# Recognition of a transcriptional regulator by a nanobody

A protein surface that mixes charged side chains, nonpolar patches and exposed backbone poses a problem of compensation: a binder must repay each polar group it strips of water while fitting closely against the rest. The surface in this case belonged to a transcriptional regulator from Pseudomonadota, possibly a single domain of it, and the binder was a nanobody. All structures and effects on binding were computed, not measured.

Target sequence: MEALERGQTPDAYFGIGFADLPQLLSTFTPRRWELLKCLSERGPMAVAELARALGRDYKNVHGDIAALSAWMAVARDADGRVSVPWDELDLRVPLQHQAA

Starting nanobody: QVQLQESGGGLVQAGGSLRLSCAVSGSDFSNFNLGWYRQAPGKQREFVASIKRRGTAYYRDSVKGRFTISRDNAKNTVYLQMNSLKPEDTAVYYCNALDVSLRGRSTLQRYWGQGTQVTVSS

Here is the predicted structure of the unmutated complex.
Amino acid sequence: MEALERGQTPDAYFGIGFADLPQLLSTFTPRRWELLKCLSERGPMAVAELARALGRDYKNVHGDIAALSAWMAVARDADGRVSVPWDELDLRVPLQHQAA
Amino acid sequence: QVQLQESGGGLVQAGGSLRLSCAVSGSDFSNFNLGWYRQAPGKQREFVASIKRRGTAYYRDSVKGRFTISRDNAKNTVYLQMNSLKPEDTAVYYCNALDVSLRGRSTLQRYWGQGTQVTVSS
Repeated sequence: MEALERGQTPDAYFGIGFADLPQLLSTFTPRRWELLKCLSERGPMAVAELARALGRDYKNVHGDIAALSAWMAVARDADGRVSVPWDELDLRVPLQHQAA
Repeated sequence: QVQLQESGGGLVQAGGSLRLSCAVSGSDFSNFNLGWYRQAPGKQREFVASIKRRGTAYYRDSVKGRFTISRDNAKNTVYLQMNSLKPEDTAVYYCNALDVSLRGRSTLQRYWGQGTQVTVSS
């Protein structure tokens, strides 16, 4: 995995480069994407609140938050709430794979 | 050094209005997501409002429709307009800035102001 760019100025974007589509899909699963969109739309909330909003088990949502935080897609606020700090994510997958 | 200075707090009667300001210095203001938190005596600090770099705003449910967060990038200032104030809004209000530039860092950096007292009398 190689990160393309990180957020800079107001016109900058937060970008993540993936080796291939399977890596992207295993990282940003449909459930994790739903979580990310919900959090981005509703704003900062506790993980328990987010689990209730999604109708999902707390432990699984907590795990998804940990995974997304490792990619910096999600951050923790000062009172322990989680949020999406970015206005958008730029996800890139090369269609031509080069041997290492 | 990044420094945050709140102002605009004070004593107001219920139903009144106040406008809080937070001036940010020591870094590029356009790189921050800004927010307001508050803490009443004997209670934990709680989220009030936040605004992202591009202007998307979020509010605690109990203040929606009464409070408005805004930012002025030319003046390096974030505001909290507080209308229809209630005694339960009485608290010290803190400005918060989250640096999303990641320049040379692997984690996001948060900064806090010293707080400004808001007291709403019944």

Residues are numbered sequentially along each chain, not by an antibody scheme. Every mutation was made in the binder, and each mutant was compared with the parent sequence, the best design up to that point.

## 1. N33F

In CDR1, N33 formed a hydrogen bond with the backbone of target P85. Following N33F, the complex was predicted to be far less stable, and no reliable binding mode emerged. In this background, the ring may have had too little room to make up for the lost bond.

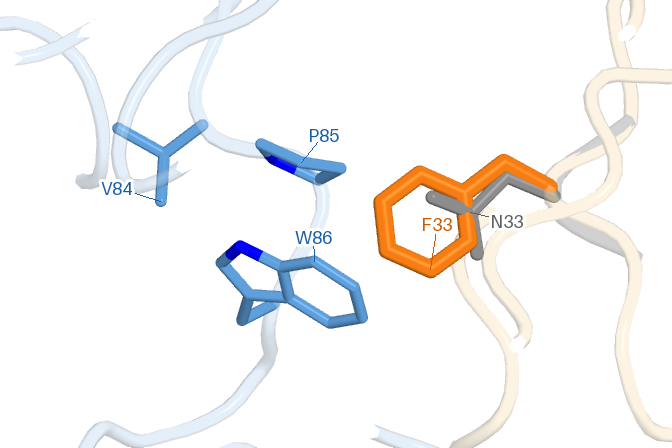
N33F, superimposed on the parent's pose near target V84, P85 and W86, with the old side chain gray, the new one orange and target residues blue. Dashes in these pictures mark polar contacts in a single prediction; the text goes by what most predictions agree on, which may be fewer bonds.

## 2. S30D and R54N

S30 of CDR1 rested against target P10, while R54 of CDR2 formed salt bridges with target D87 and E88. The mutant compared very poorly with the parent in predicted binding and could not be placed with confidence. Removing a cation and adding an anion plausibly weakened attraction to this acidic region, although either mutation could have been responsible.

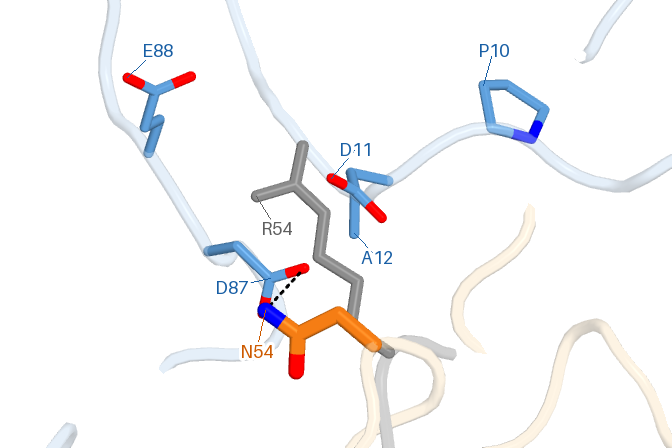
R54N with target P10, D11, A12, D87 and E88.

## 3. R103H and R110L

In CDR3, R103 grazed target Q8 and T9, and R110 lay against target D77 while hydrogen bonding to the backbone of target R76. Together, the mutations sharply reduced predicted binding, leaving the pose uncertain. R110 had more contact to lose, but the two effects were not separated.

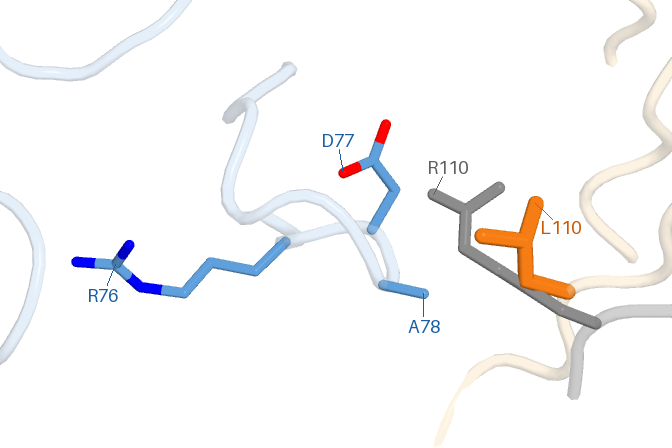
R110L with target R76, D77 and A78.

## 4. R110I

This mutation altered only R110, the partner of target R76 and D77. The binder was predicted to bind much worse, again without a dependable pose. Isoleucine has no polar side-chain atoms, so the result suggested that this stretch of the target needed a hydrogen-bonding partner.

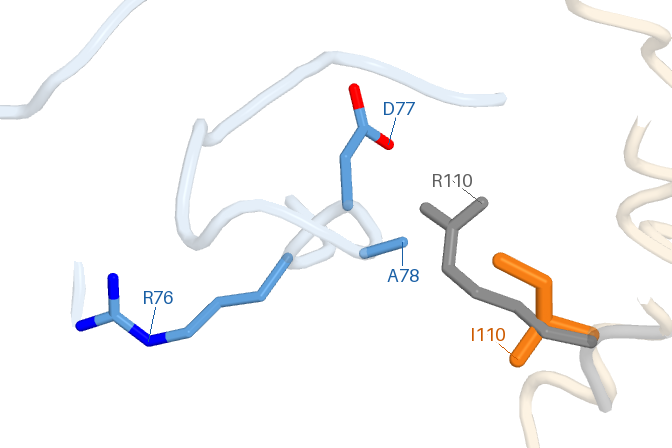
R110I, superimposed on the parent's pose beside target R76, D77 and A78.

## 5. V100T and T107E

Within CDR3, V100 packed against target W86, and T107 brushed target M72. Predicted affinity improved, and the mutant became the parent sequence.

T100, similar to valine in shape, stayed against target W86, and E107 remained peripheral. Binder R53 shifted its packing from target P10 to A12, while binder L102 and L108 lost contact with target W86 and M72, respectively. These changes did not clearly explain the gain or assign it to either mutation.

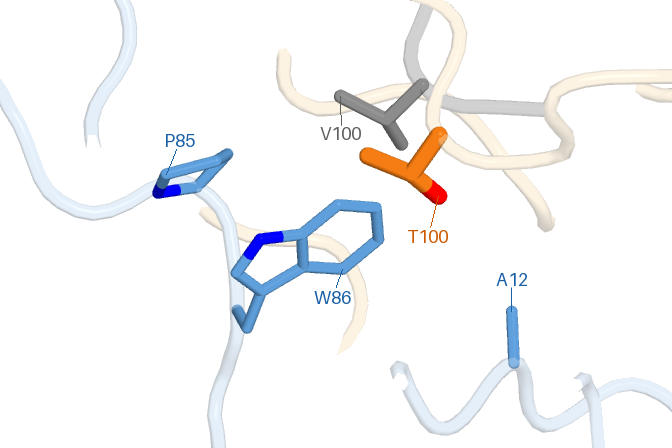
V100T with target A12, P85 and W86.

## 6. R53I and E107F

R53 of CDR2 now formed a salt bridge with target D11 and hydrogen bonds to the target backbone at P10 and A12; E107 only skimmed target M72. The pair amounted to a severe downgrade in predicted binding, with no well-defined pose. Loss of the arginine's polar network was the likelier cause, though F107 may have contributed.

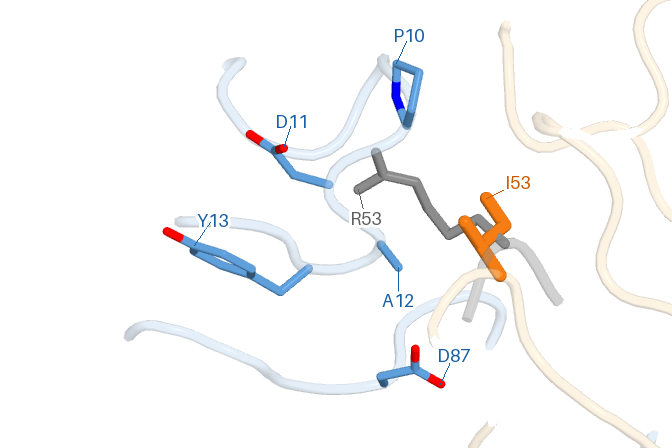
R53I with target P10, D11, A12, Y13 and D87.

## 7. N31D

N31 of CDR1 made only glancing contact with target A12. Following N31D, the modelled complex was about equally stable, and the parent was retained. D31 had no persistent partner, although binder R54 gained packing against target E88. The added charge probably remained in solvent.

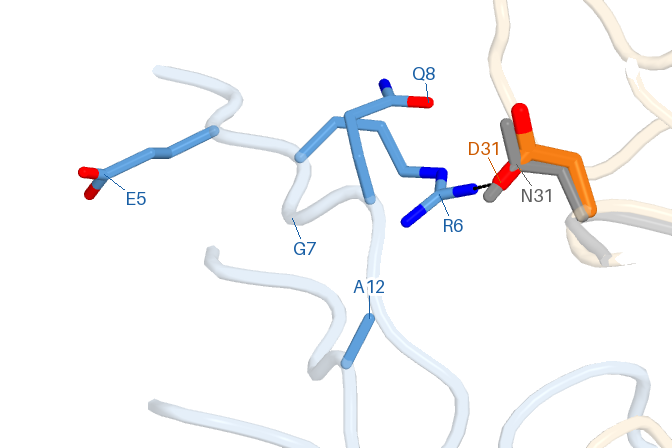
N31D with target E5, R6, G7, Q8 and A12.

## 8. Y58W

Y58 of CDR2 covered target R42, G43 and P44 and hydrogen bonded to the backbone of target S40. Relative to the parent, predicted binding was worse. W58 covered the same loop without the hydrogen bond, and binder K52 gained contact with target P85. The larger ring may have been awkward to accommodate.

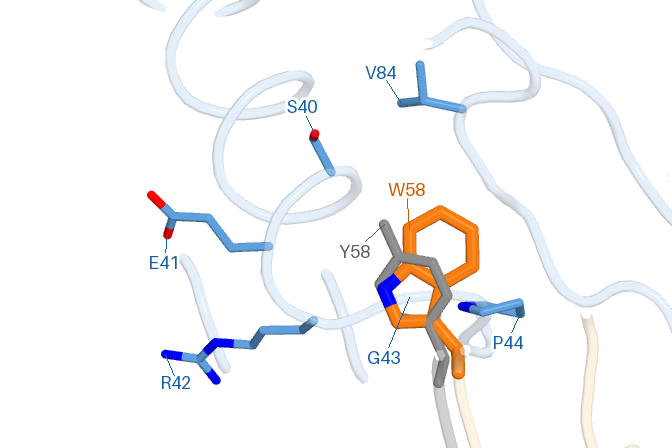
Y58W with target S40, E41, R42, G43, P44 and V84.

## 9. R110E

R110, which engaged target D77 and the backbone of target R76, was given the opposite charge. The mutation strengthened predicted binding and was carried forward.

E110 still lay against target D77, despite their like charges, and hydrogen bonded to the backbone of target A78. Binder Y37 lost a hydrogen bond to target D77. A carboxylate can accept a bond from a backbone amide, as leucine and isoleucine side chains cannot, so backbone recognition apparently mattered more here than charge pairing.

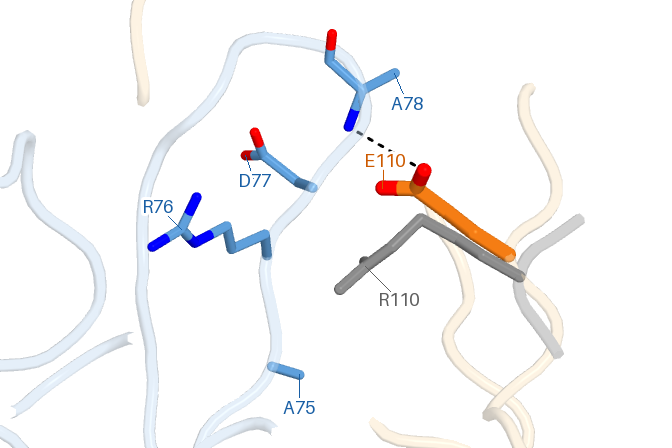
R110E with target A75, R76, D77 and A78.

## 10. N33F and Y58A

N33 bonded to the backbone of target P85, while Y58 lay along target S40 to P44 and bonded to the S40 backbone. The double mutant was predicted to bind better and became the parent sequence.

F33 packed against target P44, S83 and P85, whereas A58 touched only target R42. Binder F47 reached target G43, and binder R54 gained a backbone hydrogen bond to target D87. Binder K52 exchanged its bond to the target V84 backbone for one to target S40, and binder L108 left target P85.

N33F had been strongly unfavorable on its own. Shrinking residue 58 may have let the interface settle around the new ring, but Y58A was never tested alone, and the parent had also changed in CDR3.

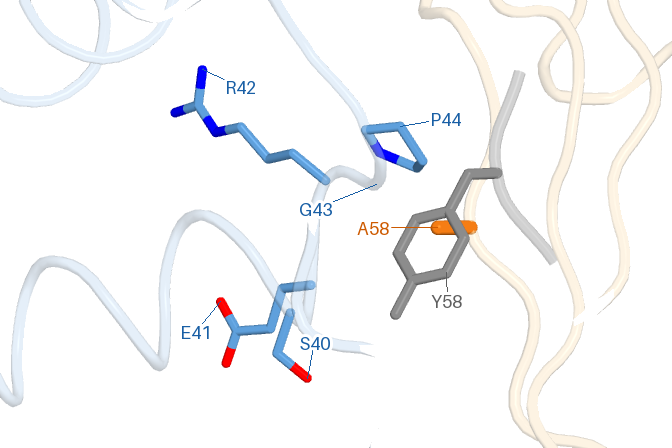
Y58A with target S40, E41, R42, G43 and P44.

## 11. F33A and R54S

F33 spanned target P44, S83 and P85, while R54 contacted target D87 and formed a salt bridge with target E88. Predicted affinity fell steeply. A33 scarcely reached target P85, and S54 hydrogen bonded to target D87 but lost the salt bridge. Either loss could have outweighed the return of the earlier binder K52 and L108 contacts.

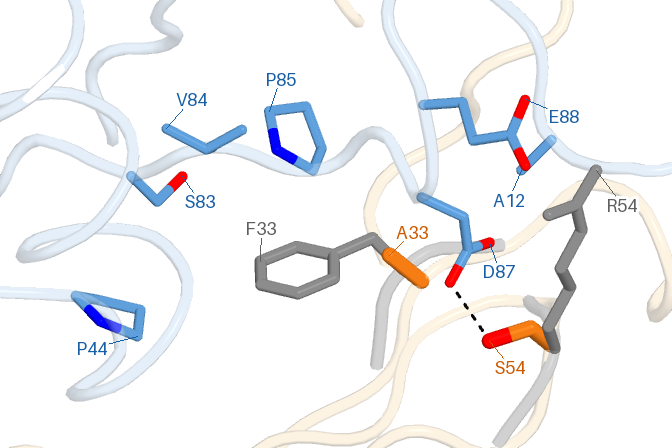
F33A and R54S with target P44, S83, P85, D87 and E88.

## 12. S30G and F33L

S30 no longer had a steady partner, whereas F33 lay against target P44, S83 and P85. These mutations were a large step down in predicted binding. G30 made no lasting contact, L33 reached only target P85, and binder L98 lost its hold on that proline. Leucine probably could not replace the ring's broad face, although glycine may also have loosened CDR1.

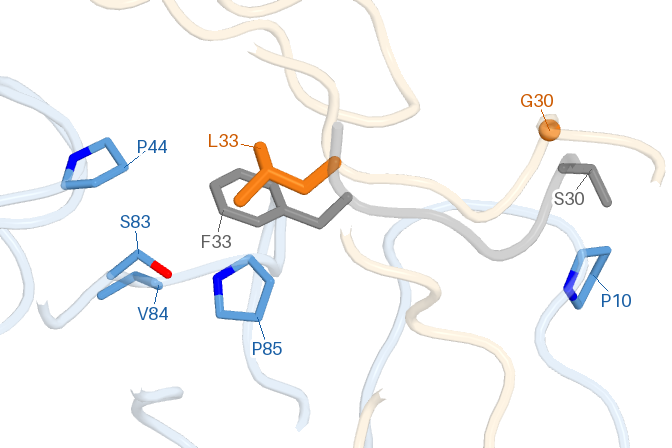
S30G and F33L with target P10, P44, S83, V84 and P85.

## 13. Y59N

Y59 of CDR2 lay at the fringe of target R42. Following Y59N, predicted stability of the complex was essentially unchanged, and the parent was kept. N59 was equally marginal, suggesting that the ring had contributed little to recognition.

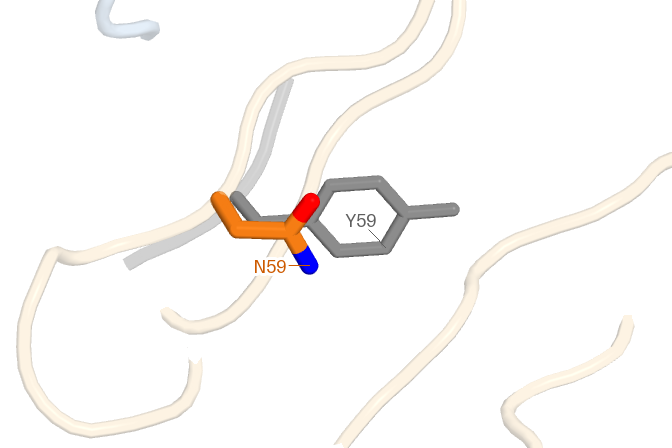
Y59N, with no target residue close enough to be drawn.

## 14. L98I and T100S

In CDR3, L98 packed against target P85 and T100 against target W86. Predicted binding was far weaker than the parent's. I98 left the proline and only grazed target A75 and S83, while S100 remained on target W86 and binder L108 gained contact with target A75. Altered branching at 98 and the missing methyl at 100 could each have loosened the fit.

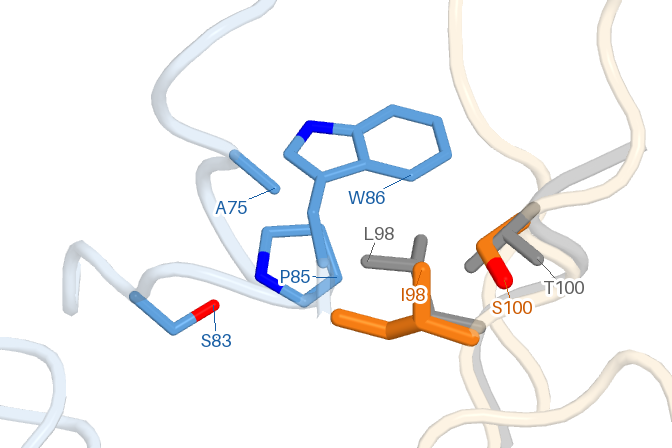
L98I and T100S with target A75, S83, P85 and W86.

## 15. S50E and R54L

S50 of CDR2 lightly touched target G43 and P44, and R54 engaged target D87 and E88. The mutations greatly reduced predicted binding, and no credible pose remained. Leucine could not preserve the salt bridge, and glutamate may have placed a charge where water was scarce; their separate costs were unknown.

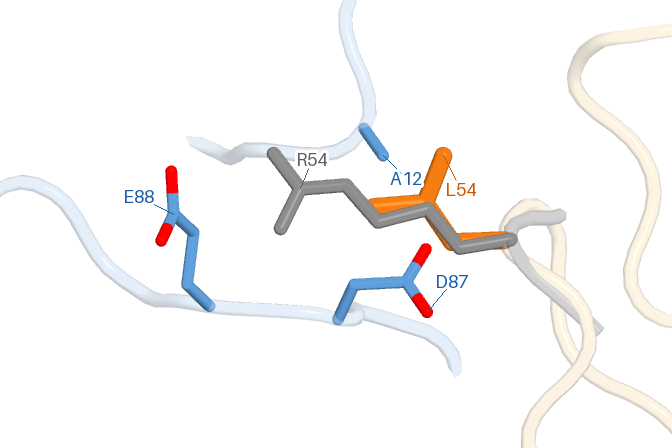
R54L, superimposed on the parent's pose near target A12, D87 and E88.

## 16. L102I and S106D

In CDR3, L102 packed against target F14 and M72, while S106 only brushed target M72. The mutant was expected to bind about as well as the parent, which was retained. I102 kept both contacts and added target W86, and D106 stayed at the margin. This nonpolar patch appeared to accept either isomer.

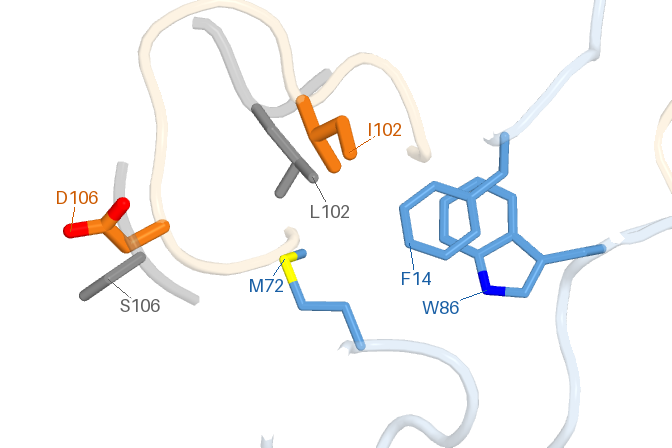
L102I and S106D with target F14, M72 and W86.

## 17. F33V and E110W

F33 covered target P44, S83 and P85, and E110 lay against target D77 while bonding to the backbone of target A78. Predicted affinity declined. V33 retained only target P85, whereas W110 packed against target R76 and D77 and bonded to the R76 backbone. As with alanine and leucine at 33, binder K52 returned to the target V84 backbone. Reduced packing at 33 was a plausible cause, but the tryptophan's effect was not isolated.

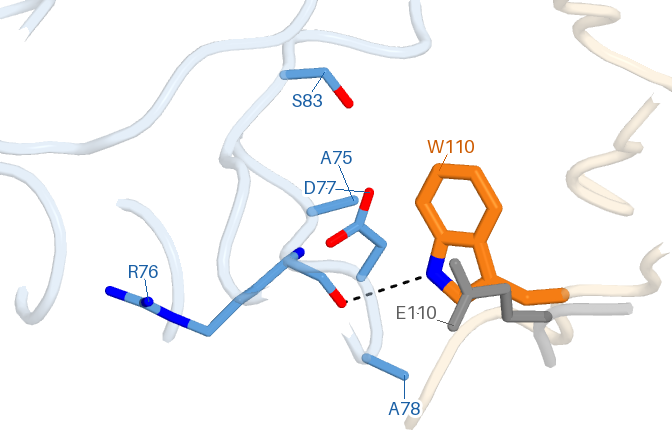
E110W with target A75, R76, D77, A78 and S83.

## What the predictions favored

The best design was mutant 10, which carried N33F, Y58A, V100T, T107E and R110E. It had a confidently modelled interface and was predicted to bind far better than the starting nanobody.

Final nanobody: QVQLQESGGGLVQAGGSLRLSCAVSGSDFSNFFLGWYRQAPGKQREFVASIKRRGTAAYRDSVKGRFTISRDNAKNTVYLQMNSLKPEDTAVYYCNALDTSLRGRSELQEYWGQGTQVTVSS

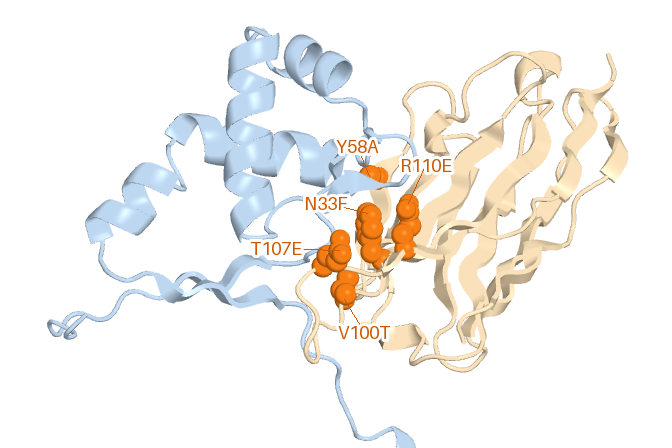
The final complex, with the target pale blue, the binder pale orange and the side chains that differ from the start as orange spheres.

The predictions favored close packing around target P44, P85 and W86. This came from phenylalanine at binder position 33, accompanied by alanine at 58, together with leucine at 98 and threonine at 100. Leucine or isoleucine at binder position 102 suited target F14 and M72.

Polar contacts completed the interface. Binder K52 bonded to target S40 and the W86 backbone, and binder R53 and R54 served the acidic regions around target D11 and E88. At binder position 110, glutamate was favored, apparently for its bond to the target backbone. Peripheral binder positions 31, 59 and 106 tolerated the polar replacements tried.

The clearest changes to avoid were isoleucine at 110, tryptophan at 58, and phenylalanine at 33 in the otherwise unchanged starting design. Shrinking F33, replacing R53 or R54, and altering L98 with T100 were also disfavored, although that evidence came only from paired mutations.